# Mutating a nanobody against a Pristionchus ubiquitin-like domain

The target is a ubiquitin-like domain-containing protein from Pristionchus, possibly just one domain of it. The site spans a strand, a neighbouring helix and the surrounding loops.

Target sequence: MDQLQSSDGVTVKLVLVCGKSASFLFPSTSTAGEITEAVHVDWPSEWEDEKVENSSMLKLIYHGRFLHGSVSLQTLGFEAGSATAMHLVTRESLPQPDSKEKQSNRKQRRCCNCCSLS

Starting nanobody: EVQLVESGGGLVRAGGSLRLSCAASLRSSKLRIRVMGWFRQDPGKEREFVAAIFFFFDSASYPDSVKGRFTISKDNARNAVYLQMNNLKPEDTAVYYCAVRLPFIVVPGEYDYWGQGTQVTVSS

All structures and outcomes here are a model's predictions, unverified by experiment. Numbering is sequential along each chain, not an antibody scheme. Every mutation is in the nanobody, and each candidate is built on and compared with the running best.

## Valine in place of Phe54

This candidate is a much poorer predicted binder. In CDR2, Phe54 lies against target Asp8, Leu25, Phe26 and Pro27. With valine the model finds no reliable pose, probably because the short side chain cannot span that patch.

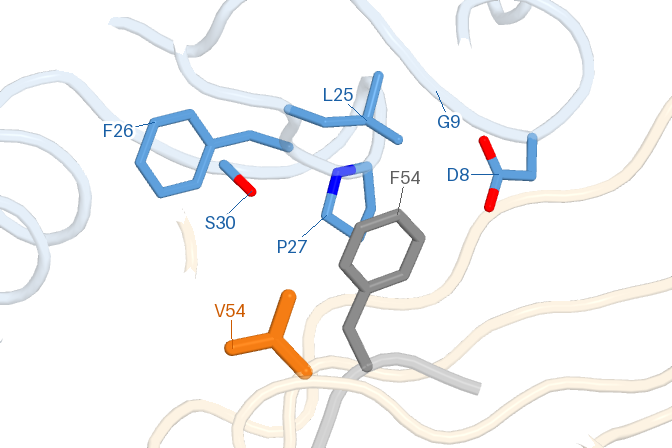
Valine in place of Phe54 near target Asp8, Leu25, Phe26 and Pro27, with the old side chain gray, the new one orange and target residues blue. Each close-up shows one of several predicted models, with close polar atoms joined by dashes; the text follows the consensus of the predictions, so the two can differ.

## Asparagine in place of Val106

By the model, binding becomes far less likely. Val106 in CDR3 rests on target Ser23, Phe24 and Leu25, with a backbone hydrogen bond to Ser23. Asparagine holds none of this, and nanobody Phe104 also loses its backbone bond to target Leu25. Polar and less suited to strands, asparagine may undo the pairing.

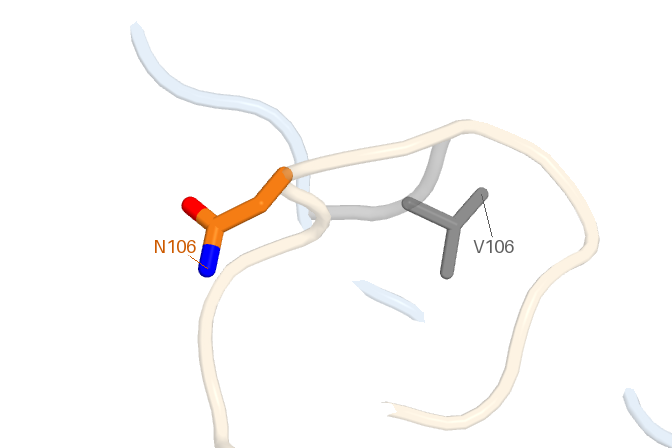
Asparagine in place of Val106, with no target residue close enough to draw.

## Threonine in place of Lys30, alanine in place of Ser59

The pair makes a better predicted binder and becomes the running best. Nanobody position 30 has no steady contact either way. Ala59 stays against target Pro27 but gives up serine's hydrogen bond to Thr29, while nanobody Gly109 gains a backbone bond to target Ser6. Neither mutation can be credited alone.

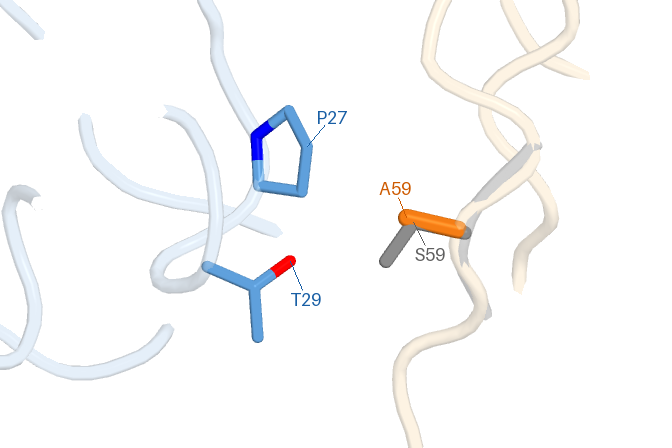
Alanine in place of Ser59, beside target Pro27 and Thr29.

## Asparagine in place of Phe56, tyrosine in place of Pro108

This candidate is less likely to bind, by the model. Phe56 covers Glu37, Ala38 and Val41 on the target helix, and asparagine lets go of them. Pro108 sits against target Gln3 and Leu4, whereas tyrosine only grazes Met1 and Leu4. Lost packing at either position could be responsible.

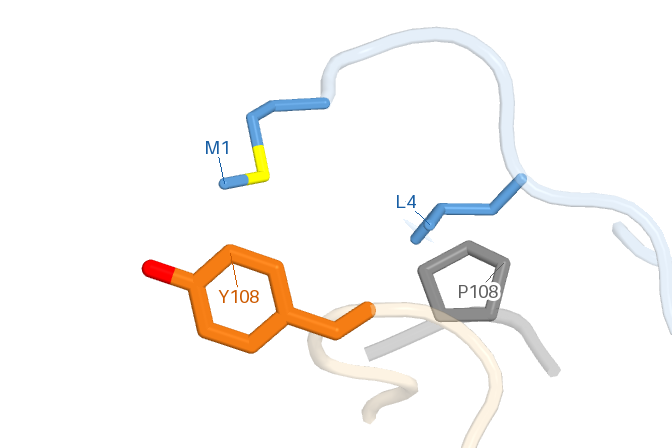
Tyrosine in place of Pro108, near target Met1 and Leu4.

## Histidine in place of Phe104

The result is a far poorer predicted binder. Phe104 nestles against target Phe26, Ala38 and Asp42, and its backbone hydrogen-bonds to Leu25 and Asp42. Histidine merely brushes Ser23, and the interface rearranges, breaking nanobody Val106's backbone pairing. A polar ring seems ill suited to this largely hydrophobic spot.

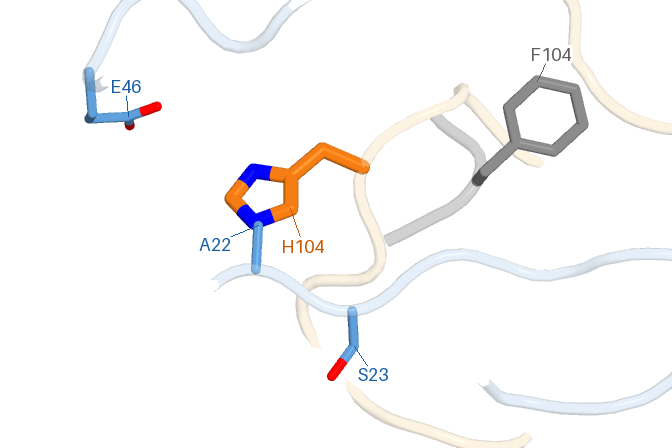
Histidine in place of Phe104, with target Ala22, Ser23 and Glu46.

## Serine in place of Pro103

Here the model finds binding more likely, so serine is carried forward. Both residues only skim target Asp42, and nanobody Gly109 loses its bond to target Ser6. The contacts do not explain the gain.

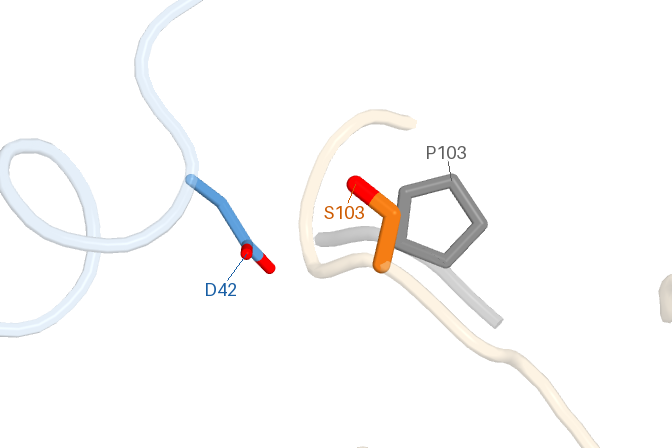
Serine in place of Pro103, near target Asp42.

## Isoleucine in place of Arg34, methionine in place of Val106

Together these give a poorer predicted binder. Isoleucine in CDR1 forfeits arginine's salt bridge to target Asp42. Met106 keeps the backbone bond to target Ser23 and reaches further, to Leu4 and Thr11. The missing charge pair is the likelier cause, though it is not tested alone.

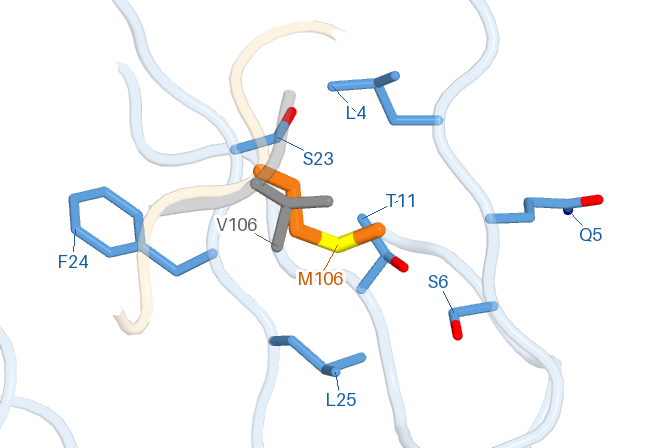
Methionine in place of Val106, among target Leu4, Thr11, Ser23, Phe24 and Leu25.

## Asparagine in place of Pro108, aspartate in place of Glu110

This candidate is a better predicted binder and takes over as the running best. Asn108 touches target Leu4 more lightly than proline does, and neither acid at nanobody position 110 makes steady contact. Nothing in these contacts accounts for the improvement.

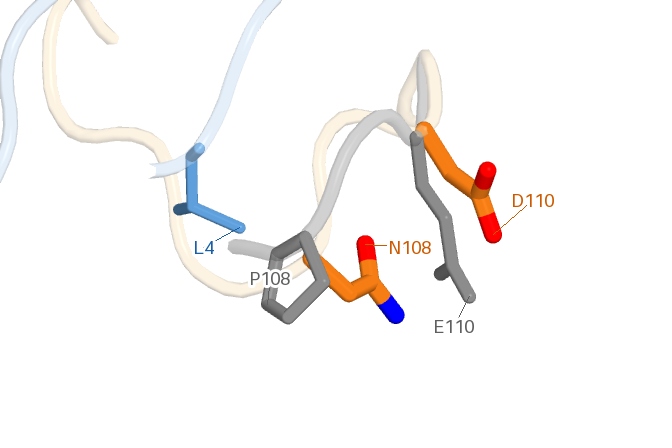
Asparagine in place of Pro108 and aspartate in place of Glu110, with target Leu4.

## Threonine in place of Arg101, glutamate in place of Gly109

Binding is less likely, by the model. Arg101 in CDR3 forms a salt bridge with target Asp8 and leans on Leu25; short, neutral threonine does neither. Glu109 loses glycine's faint contact with target Ser6. Both mutations make the nanobody more negative, which plausibly suits this acidic site badly.

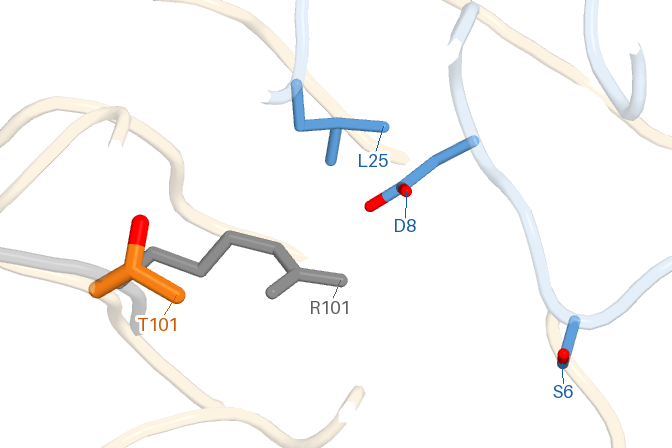
Threonine in place of Arg101, near target Ser6, Asp8 and Leu25.

## Phenylalanine in place of Arg34, glutamine in place of Arg101

A much poorer predicted binder results. Phe34 settles against target Val41 and Asp42, while Gln101 only grazes Leu25. The salt bridges to target Asp42 and Asp8 are both gone, and the new packing apparently cannot replace them.

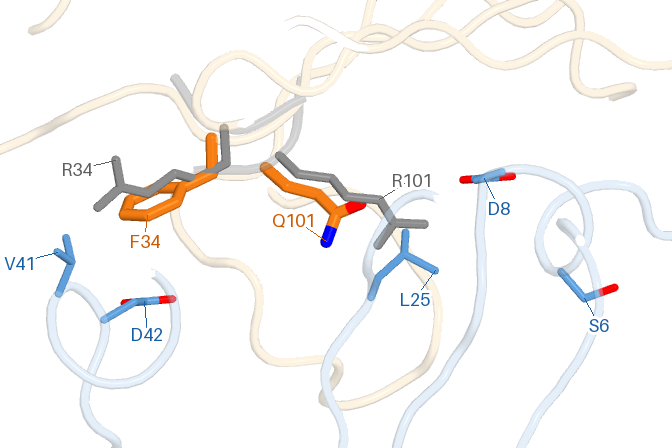
Phenylalanine in place of Arg34 and glutamine in place of Arg101, with target Asp8, Leu25, Val41 and Asp42.

## Arginine in place of Phe57, glycine in place of Ile105

By the model, this candidate is far less likely to bind. Phe57 contacts target Phe26, Pro27, Ser30, Glu34 and Ala38; arginine keeps only Glu34, now through a salt bridge. Glycine removes isoleucine's packing on target Phe24 and Pro44, and nanobody Phe56 slips off target Glu37 and Ala38. The new charge pair seems a poor trade for so much nonpolar contact.

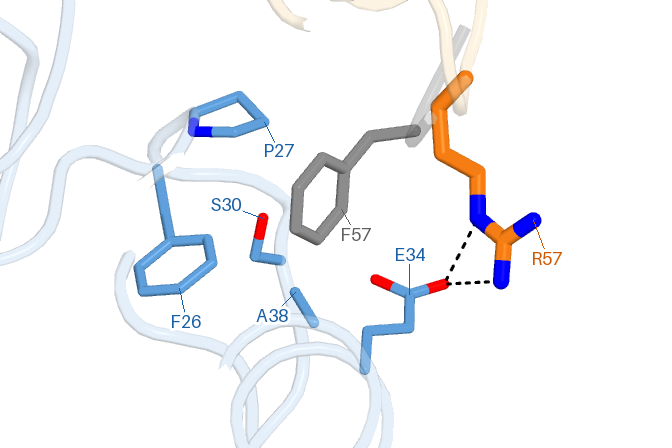
Arginine in place of Phe57, among target Phe26, Pro27, Ser30, Glu34 and Ala38.

## Glycine in place of both Phe54 and Phe56

This is a far poorer predicted binder. Gly54 retains just a trace of contact with target Pro27, and Gly56 leaves the helix. The pose shifts and nanobody Phe57 loses target Ser30 and Ala38, suggesting that the CDR2 rings work as a cluster.

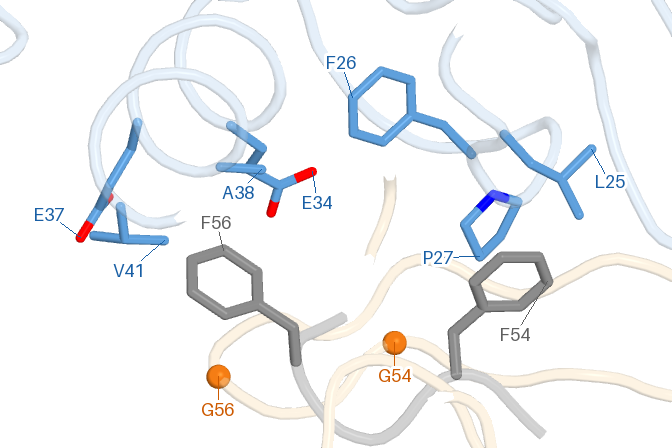
Glycine in place of Phe54 and Phe56, near target Leu25, Phe26, Pro27, Glu37 and Ala38.

## Methionine in place of Phe104

Predicted binding is about the same, so phenylalanine stays. Methionine loses target Phe26 but keeps the packing on Ala38 and Asp42 and the backbone bonds to Leu25 and Asp42. Set beside histidine, this suggests that nonpolar bulk matters more here than a ring.

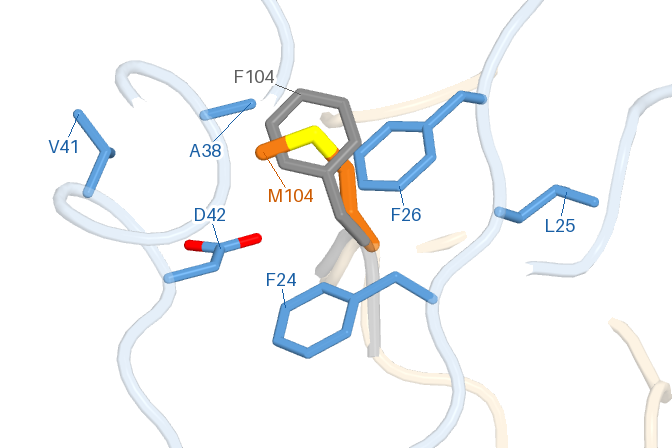
Methionine in place of Phe104, among target Leu25, Phe26, Ala38 and Asp42.

## Glycine in place of Ala59

The model rates this about as likely to bind, and alanine is retained. Alanine's packing on target Pro27 fades to a light touch on Pro27 and Thr29, so its methyl group probably contributes little.

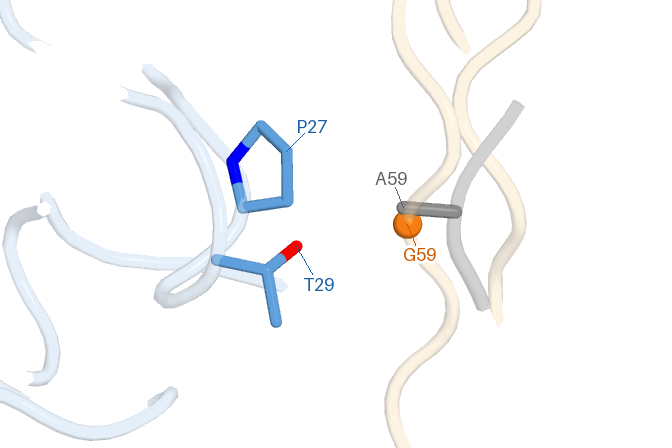
Glycine in place of Ala59, beside target Pro27 and Thr29.

## Threonine in place of Ser61, valine in place of Ile105

Predicted binding hardly changes, and the running best stands. Thr61 preserves serine's hydrogen bond to the backbone of target Asp8. Val105 still meets target Phe24 but no longer reaches Pro44, a contact that appears dispensable.

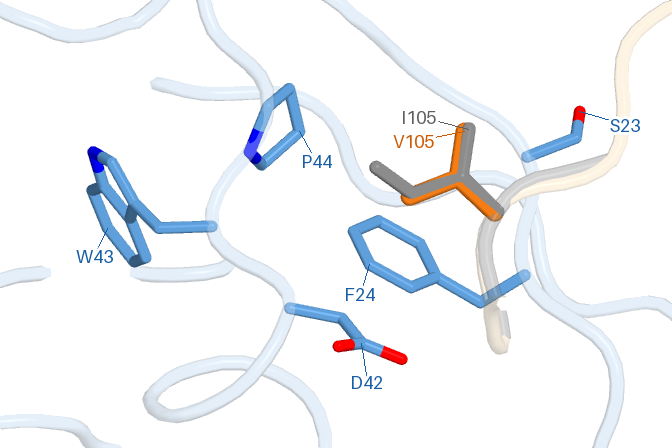
Valine in place of Ile105, near target Phe24 and Pro44.

## Glycine in place of Val107, lysine in place of Tyr111

These mutations leave a poorer predicted binder. Glycine drops valine's slight contact with target Leu4. Tyr111 rests on target Asp8 and hydrogen-bonds to it, whereas lysine makes no steady contact despite its charge. Nanobody Arg101 also loses its salt bridge to target Asp8, so tyrosine may help position it, though a looser loop from glycine could contribute.

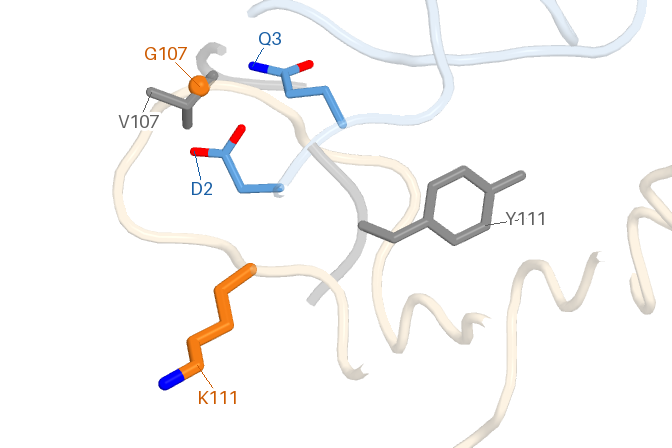
Glycine in place of Val107 and lysine in place of Tyr111, with target Asp2 and Gln3.

## Aspartate in place of Ser28

This candidate is an equally good predicted binder and is not adopted. Neither residue at this CDR1 position engages the target steadily, which fits the neutral result.

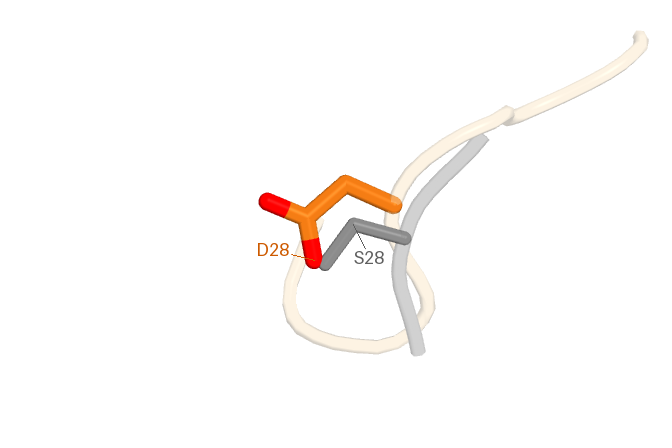
Aspartate in place of Ser28, with no target residue within drawing range.

## The overall best design

The best design carries Thr30, Ala59, Ser103, Asn108 and Asp110. It is a far better predicted binder than the start, with a confidently modelled interface. Its mutations lie at or beyond the edge of the interface, leaving the central residues intact.

Final sequence: EVQLVESGGGLVRAGGSLRLSCAASLRSSTLRIRVMGWFRQDPGKEREFVAAIFFFFDAASYPDSVKGRFTISKDNARNAVYLQMNNLKPEDTAVYYCAVRLSFIVVNGDYDYWGQGTQVTVSS

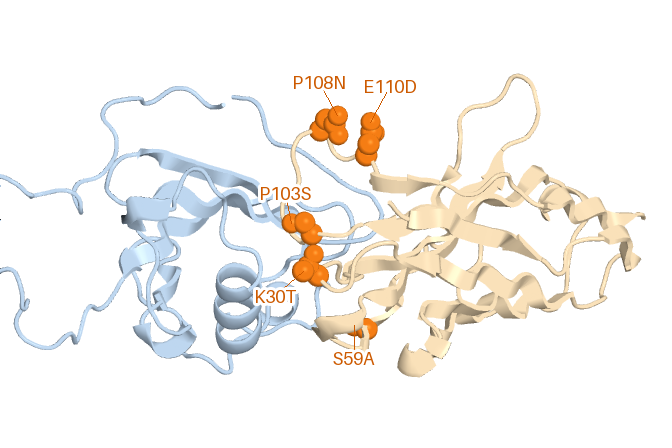
The final complex, with the target pale blue, the nanobody pale orange and side chains that differ from the start as orange spheres.

## What this target wants from a binder

The predictions favor large hydrophobic side chains over the target's strand and helix: phenylalanine at nanobody position 54, probably also at 56 and 57, and phenylalanine or methionine at 104. Nonpolar residues at 105 and 106 suit the CDR3 stretch whose backbone pairs with target Ser23 and Leu25.

They also favor well-placed partners for the target's aspartates: nanobody Arg34 for target Asp42, and nanobody Arg101, Tyr111 and a small hydroxyl side chain at 61 for target Asp8. That evidence comes from paired mutations, so individual contributions are uncertain.

By the model, avoid shrinking the CDR2 rings, putting polar residues at 104 or 106, or removing those arginines. Peripheral nanobody positions such as 28, 59 and 103 leave more room for change.